Reading a nanobody interface through its mutants

The target is a J domain-containing protein from an Armatimonadota bacterium, possibly a single domain of it: MSTARRAYNLLRAYINREWERLESVFRADAERELEESLSPTAVPAPPQTSDQSERTDVETSEQERRLQEAYRVLGLNRDASLTDLKRAYRRLSERSRPTNFPDGSEERKRAARIHLKVQEAYDTLLPVLDARMRRFKSLDLD

The binder is a nanobody of 113 residues, which starts as: DVQLQASGGGSVQAGGSLRLSCVASQNIFSSYASGWYRQVPGSQRERVALILDGSIYYAGSVEGRFTISRDNAKNSIYLQMNNLKPEDSAVYYCRAYGDDSYWGQGTQVTVSS

Predicted structure:
């Protein structure tokens, strides 16, 4: 049995596991896409005339939800370092490259969706963890 | 390392058009995902258009009005923006993915009504 076939089977199994692990994330995406396609007649709820503290709490809640999803996508704990982030990104992005899989295959479609989410998660976390690192270095210099 | 140079921003009346360009210092666009993002002050950066494995994805708010394209021989991607609306006003960033994430500097697009 060839080493290349064994390596591909492991990669295929990896992508299918990641697809299952991220099922709730993909379901939320599908619901949003469906709602967007149906919403030409739906009026988004108008912004409530609320005080700034309620608006700040809603924005903070949404930001935390987005961060939590990014950690989930990359398989990272909240305690993850910048190094952990880059390592997870490199591993997931390389393994989810659609060209790793046969054209037209289900694995290729899944890989493309995973690849996109991994990049979105990296975009969300990189500035947060990079800013935390820069703040730490600034304190060290004093 | 990889550097991205974005250009083509400016001010335009609603209904107008602009074409953004992004040139990479290395051949990065042919092997990995690349695209355009935009950011309004106080909001998170959002994906506008992406090329991945020959497939193109658009944000719903710009589909039918914006067109992303790639010229691998020139190490460039482009964003043609037609029928611009004031809601499209933002700083636009090009992006390439590789062993890390690479961003161009922003180019301001301002659409007045």
């Amino acid at each position: 049995m060839s080493t290349a076939r064994r390596a591909y089977n492991l990669l295929r199994a990896y992508i299918n596991r990641e697809w299952e692990r991220l099922e709730s994330v993909f379901r939320a995406d599908a619901e949003r896409e469906l709602e967007e396609s149906l919403s030409p007649t739906a009026v988004p709820a108008p912004p409530q005339t609320s005080d700034q503290s309620e608006r700040t709490d809603v924005e903070t809640s949404e930001q935390e939800r987005r961060l939590q999803e990014a950690y989930r996508v990359l398989g990272l704990n909240r305690d993850a370092s910048l190094t952990d982030l880059k390592r997870a990104y490199r591993r997931l992005s390389e393994r989810s490259r659609p060209t790793n899989f046969p054209d037209g295959s289900e694995e290729r479609k899944r890989a493309a969706r995973i690849h996109l989410k991994v990049q979105e998660a990296y975009d969300t976390l990189l500035p947060v963890l990079d800013a935390r690192m820069r703040r730490f270095k600034s304190l060290d210099l004093d | 390392d990889v550097q991205l140079q974005a250009s083509g921003g400016g001010s335009v009346q609603a209904g107008g058009s602009l074409r953004l360009s992004c040139v990479a210092s290395q051949n990065i666009f042919s092997s990995y995902a690349s695209g355009w993002y935009r950011q309004v002050p106080g909001s998170q950066r959002e994906r506008v258009a992406l090329i991945l494995d020959g497939s193109i994805y658009y944000a719903g708010s710009v589909e039918g009005r914006f067109t992303i394209s790639r010229d691998n021989a020139k190490n460039s991607i482009y964003l043609q923006m037609n029928n611009l609306k004031p809601e499209d006003s933002a700083v636009y960033y090009c992006r390439a993915y590789g062993d890390d994430s690479y961003w161009g500097q922003g180019t301001q697009v301002t659409v007045s009504s």

The site to keep in view comprises the target's loop residue Arg97 and its helical residues Pro98, Arg108, Lys109, Ala112, Arg113, His115, Leu116, Gln119, Glu120 and Asp123. Numbering runs sequentially along each chain, without an antibody scheme. Every structure and outcome here is a computer prediction, not a measurement.

Replacements are always in the nanobody, mostly in its three binding loops, CDR1 to CDR3. Each mutant is compared with the baseline, the best design so far.

1. Problem: What happens when L50K/R95Y adds a positive charge to CDR2 and removes one from CDR3? Solution: Predicted binding is weaker. Neither the starting design nor this mutant has a reliable placement on the target, so no contacts explain the difference. The start remains the baseline.

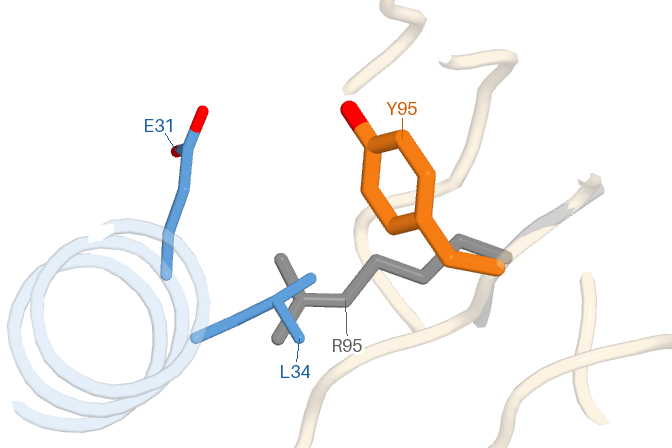
R95Y in an overlay near target Glu31 and Leu34, with the old side chain gray, the new one orange and target residues blue. Each close-up shows one of several predicted models, with close polar atoms joined by dashes; a bond that most other predictions lack is treated as absent in the text.

2. Problem: How does R95H/G98L, with both replacements in CDR3, compare? Solution: The calculation disfavors it. Histidine is shorter than arginine and usually neutral, while leucine restricts a backbone that glycine leaves flexible. With the complex still uncertain, neither change can be blamed, and both are dropped.

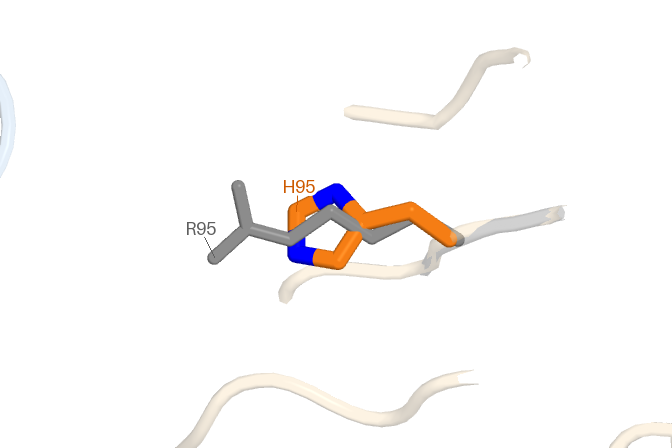
R95H in an overlay, with no target residue near enough to draw.

3. Problem: What follows from Y32G/D100Y, which takes a tyrosine out of CDR1 and puts one into CDR3? Solution: Computed binding goes down. Aromatic rings can supply broad contact surfaces, but this exchange yields no dependable interface, and the baseline stands.

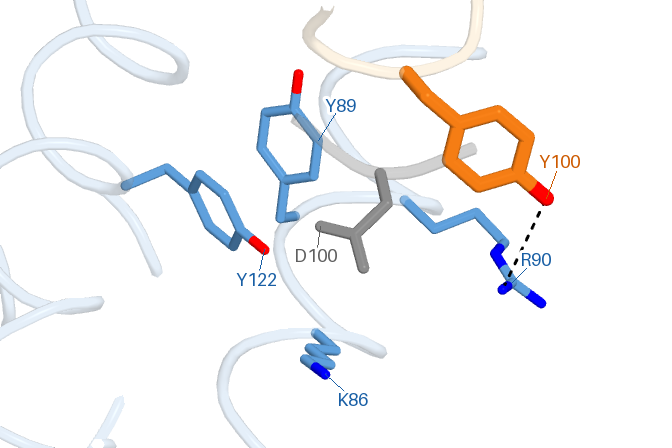
D100Y with target Lys86, Tyr89, Arg90 and Tyr122.

4. Problem: A33F/Y97T enlarges a CDR1 side chain and shrinks one in CDR3; how does it fare? Solution: The pair is predicted to be harmful. The nanobody still has no settled position, which leaves the cause open. Ala33 and Tyr97 stay.

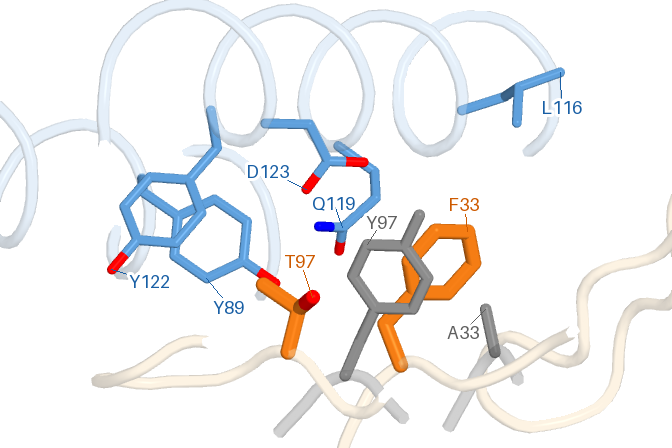
A33F/Y97T with target Tyr89, Leu116, Gln119, Tyr122 and Asp123.

5. Problem: What does L50I/Y57K do in CDR2? Solution: Predicted binding is reduced. Isoleucine moves leucine's branch closer to the backbone, and lysine exchanges a ring for a flexible, charged chain. There are no trustworthy contacts to compare, and the mutant is set aside.

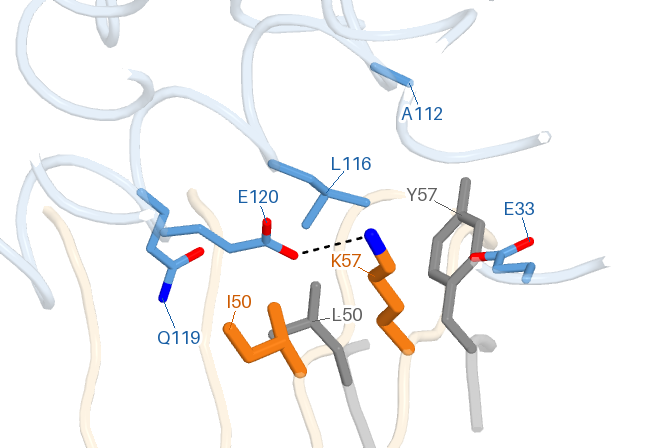
L50I/Y57K with target Ala112, Leu116, Gln119 and Glu120.

6. Problem: How does the design respond to S31N/D99G, a larger polar group in CDR1 and one less acid in CDR3? Solution: Computed binding falls. How the two proteins meet remains unresolved, so the structures offer no reason. The baseline is unchanged.

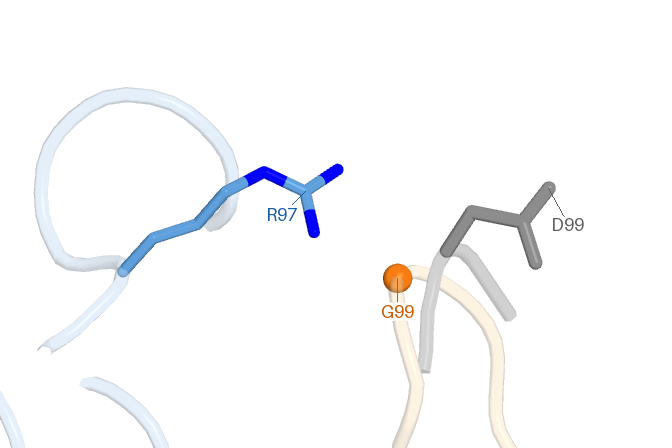
D99G in an overlay near target Arg97.

7. Problem: What comes of L52F/D53F, which sets two phenylalanines side by side in CDR2? Solution: Predicted binding is weaker. The added hydrophobic surface comes at the price of a negative charge and produces no convincing fit. Neither replacement is kept.

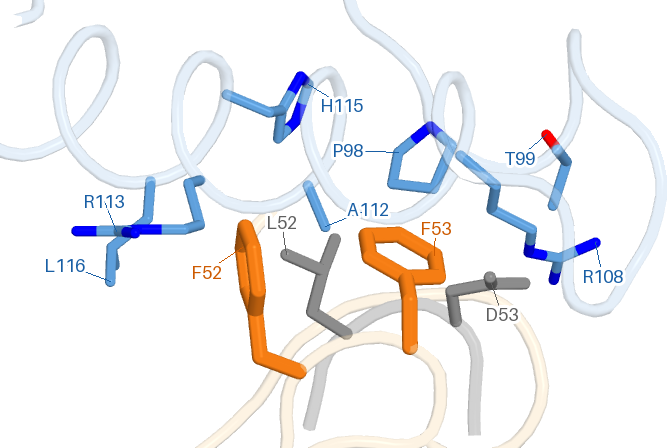
L52F/D53F with target Pro98, Arg108, Ala112, His115 and Leu116.

8. Problem: Where does L52Y/Y57S lead, adding a tyrosine at one CDR2 position and removing one at another? Solution: Predicted binding is stronger, and a credible complex appears. Tyr52 rests against the target's Pro98, His115 and Leu116, while Ser57 grazes Leu116. A flat ring plausibly suits this patch of rings and hydrocarbon, and serine may relieve crowding, though the two effects cannot be separated. This mutant becomes the baseline.

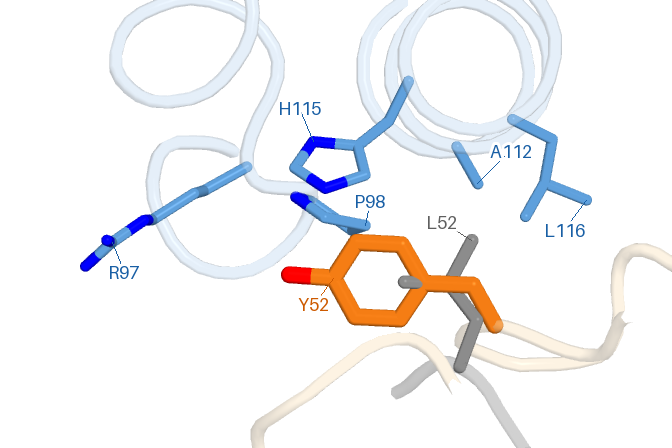
L52Y with target Arg97, Pro98, Ala112, His115 and Leu116.

9. Problem: What is the effect of Y52R/S55N, also in CDR2? Solution: It is disfavored by the calculation. In the baseline, Tyr52 covers its patch and Ser55 sits against the target's Ala112; the mutant can no longer be placed reliably. Arginine may be unwelcome on a face already carrying several positive charges, or asparagine may need too much room. Both are discarded.

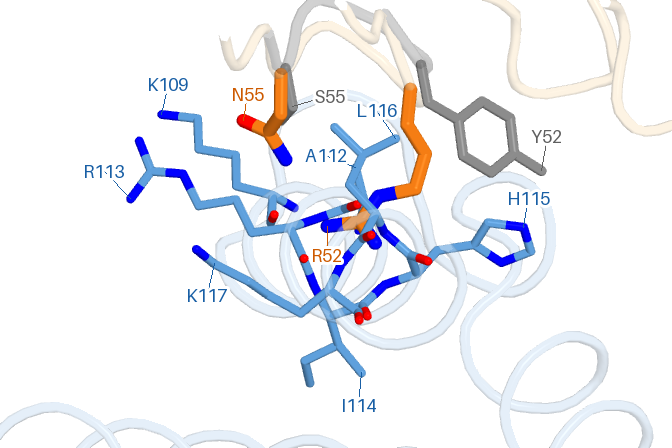
Y52R/S55N in an overlay with target Lys109, Ala112, Arg113, His115 and Leu116.

10. Problem: How does G54E/S55A fare, adding an acid to CDR2 and removing the hydroxyl next door? Solution: Predicted binding is improved. Gly54 had no consistent partner, whereas Glu54 brushes the target's Lys109. Ser55 met only Ala112, but Ala55 also lies against Arg113 and Leu116, and the binder's Leu50 gains contact with Gln119. A methyl group probably suits this nonpolar spot, and the acid may add a loose attraction to the lysine. Both replacements enter the baseline.

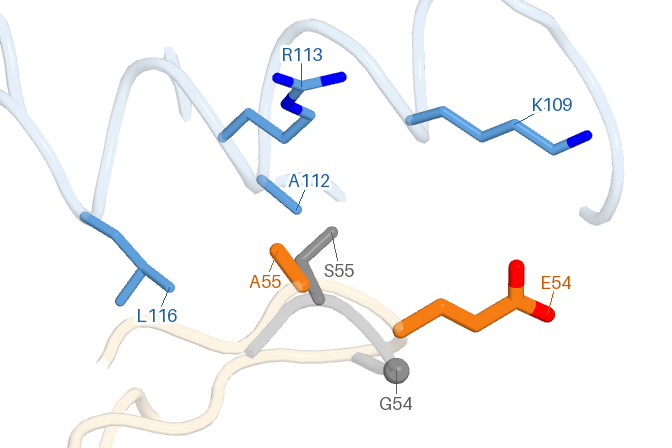
G54E/S55A with target Lys109, Ala112, Arg113 and Leu116.

11. Problem: What if Y52E/D53S shifts a negative charge one place along CDR2? Solution: Computed binding goes down sharply, and the placement becomes unreliable. The baseline has Tyr52 on its patch, with Asp53 against the target's Pro98 and in a salt bridge, a close pairing of opposite charges, with Arg108. Giving up ring and bridge together is probably too costly, so the baseline keeps both.

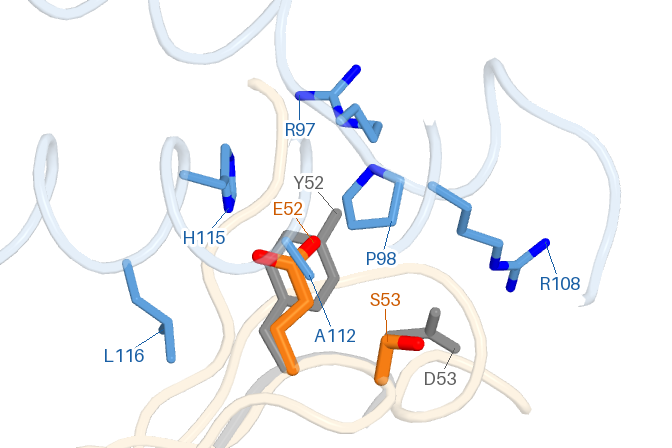
Y52E/D53S with target Pro98, Arg108, His115 and Leu116.

12. Problem: How does A55W/R95Y, with an aromatic residue in each of CDR2 and CDR3, turn out? Solution: Predicted binding is much weaker, with no dependable complex left. Ala55 lies close against the target helix, where tryptophan may not fit. Arg95 forms a salt bridge with the target's Asp123, which neutral tyrosine cannot reproduce. Either could explain the result, and neither is adopted.

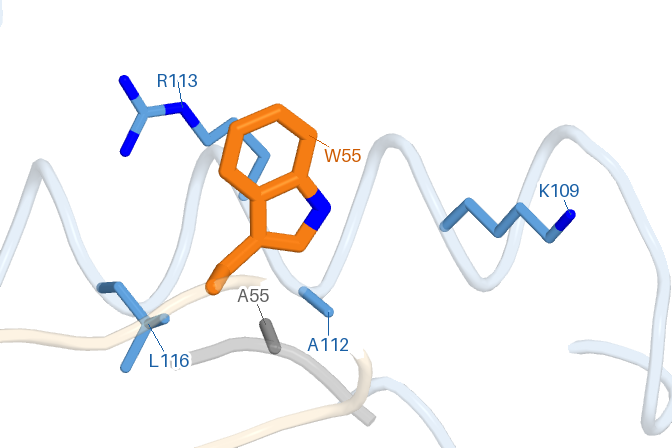
A55W with target Lys109, Ala112, Arg113 and Leu116.

13. Problem: What does D53Y/I56R do, removing an acid from CDR2 and adding a base? Solution: Predicted binding is essentially unchanged. Tyr53 gives up the salt bridge but leans on the target's Pro98 and Arg108, and Arg56 skims Leu116 as isoleucine did. Elsewhere, Leu50 trades the target's Gln119 for Glu120, Tyr52 reaches Ala112, and Tyr97 gains a hydrogen bond to Asp123. These gains may offset the lost bridge, which appears replaceable here. The baseline stays.

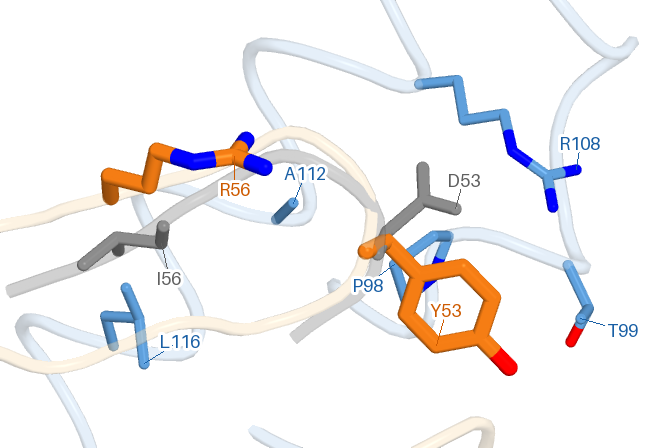
D53Y/I56R with target Pro98, Arg108, Ala112 and Leu116.

14. Problem: What results when Y52D/E54Q moves an acid two places back along CDR2? Solution: Predicted binding is reduced. Asp52 keeps all of tyrosine's target partners and adds a hydrogen bond to His115, while Gln54 loses the light touch on Lys109. Tyr97 again bonds to the target's Asp123, and Leu50 leaves Gln119. The contacts alone do not explain the decline; aspartate may cover the patch less fully and pay a price for shedding water. The mutant is dropped.

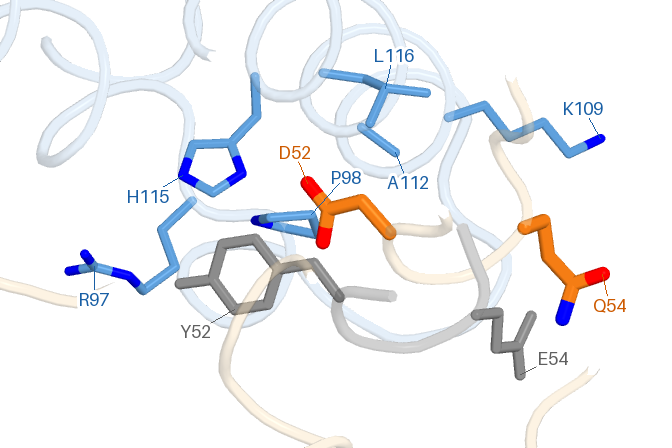
Y52D/E54Q with target Pro98, Lys109, His115 and Leu116.

15. Problem: What happens when L50A/A55G trims two CDR2 side chains? Solution: The calculation strongly disfavors it, and the nanobody loses its defined position. In the baseline, Leu50 meets the target's Leu116 and Gln119, and Ala55 meets Ala112, Arg113 and Leu116. Trimming both probably strips away the nonpolar cover around Leu116, and glycine may also loosen the loop. Leu50 and Ala55 remain.

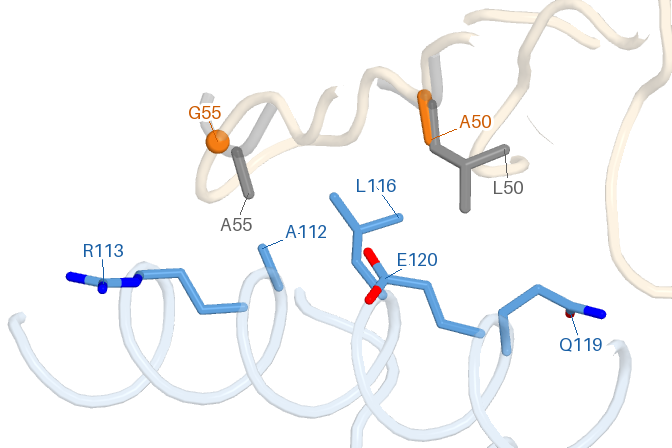
L50A/A55G in an overlay with target Ala112, Arg113, Leu116, Gln119 and Glu120.

16. Problem: How does A55S/S57E compare, restoring one CDR2 serine and turning another into an acid? Solution: Computed binding drops steeply. Ser57 had a hydrogen bond to the target's Glu120; Glu57 forms a salt bridge with Arg113 but also sits near Glu120's like charge. The nanobody shifts, and Ser55 makes no lasting contact. Tyr52 leaves the target's Pro98 and His115 for Ala112, and Leu50 loses Gln119, although Tyr32 gains His115 and Tyr97 bonds to Asp123. Since an earlier baseline accommodated Ser55, charge repulsion is the likelier cause, though it is not isolated. Neither replacement is retained.

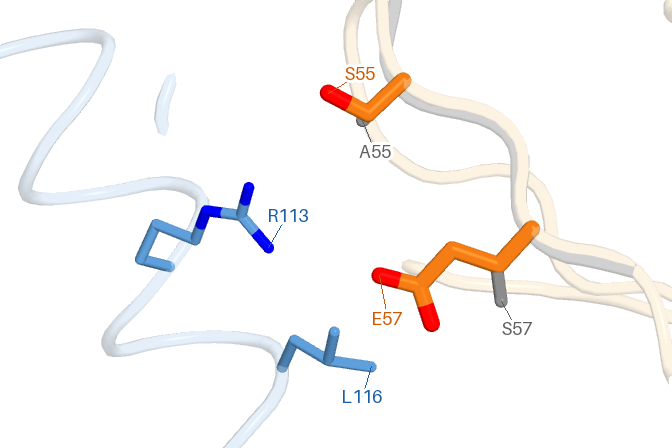
A55S/S57E in an overlay with target Arg113 and Leu116.

17. Problem: What follows from A33P/I56T, a proline in CDR1 and a smaller, polar side chain in CDR2? Solution: The pair is predicted to be helpful. Pro33 keeps alanine's light contacts with the target's His115 and Leu116 and adds Gln119, while Thr56 grazes Leu116 as before. Tyr97 now both lies against Asp123 and hydrogen-bonds to it, though Leu50 loses Gln119 and Ala55 loses Leu116. That hydrogen bond also arose in mutants that fared no better, so it is not a full explanation. Proline may help by stiffening CDR1. Both replacements are carried forward.

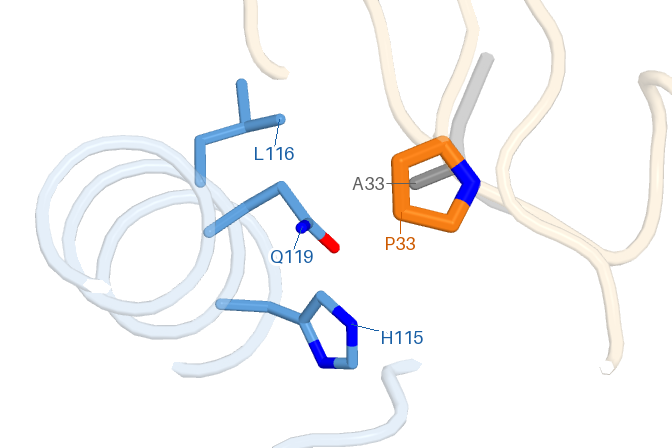
A33P with target His115, Leu116 and Gln119.

The best design overall is A33P/L52Y/G54E/S55A/I56T/Y57S. Its predicted binding is far stronger than that of the start, although confidence in the modelled interface is only moderate. Its sequence is: DVQLQASGGGSVQAGGSLRLSCVASQNIFSSYPSGWYRQVPGSQRERVALIYDEATSYAGSVEGRFTISRDNAKNSIYLQMNNLKPEDSAVYYCRAYGDDSYWGQGTQVTVSS

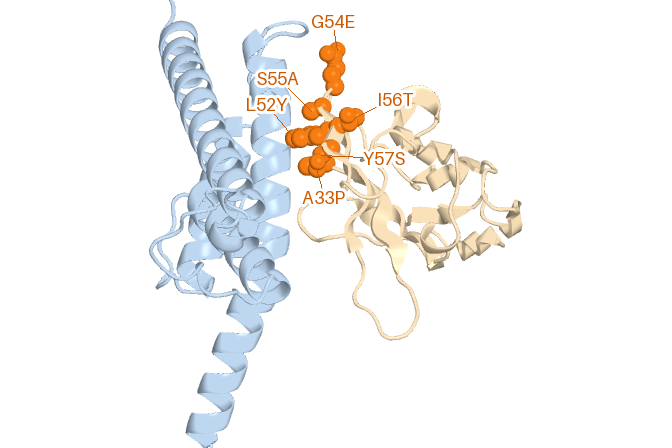
The whole final complex, with the target pale blue, the binder pale orange and the side chains that differ from the start as orange spheres.

What does this target want from a binder? Because replacements came in pairs, each preference is an inference. At the center, the predictions favor nonpolar cover supplied by CDR2: a tyrosine ring at 52 over the target's Pro98, His115 and Leu116, leucine at 50 against Leu116 and Glu120, and a small alanine at 55 against Ala112 and Arg113.

Around that center they favor complementary charges. At the target's positive end, Asp53 pairs with Arg108, although a mutant with tyrosine there does about as well, and Glu54 may help near Lys109. At the negative end, the target's Glu120 takes a salt bridge from framework Arg47 and a hydrogen bond from the small, neutral Ser57. Its Asp123 takes a salt bridge from Arg95 and hydrogen bonds from framework Tyr37 and from Tyr97, which also rests on Gln119. Proline suits binder position 33, while 56 makes little contact and appears tolerant.

The predictions argue against mutants that put a charge at 52, enlarge or remove the side chain at 55, trim Leu50, give up Arg95, or bring an acid at 57 close to the target's Glu120.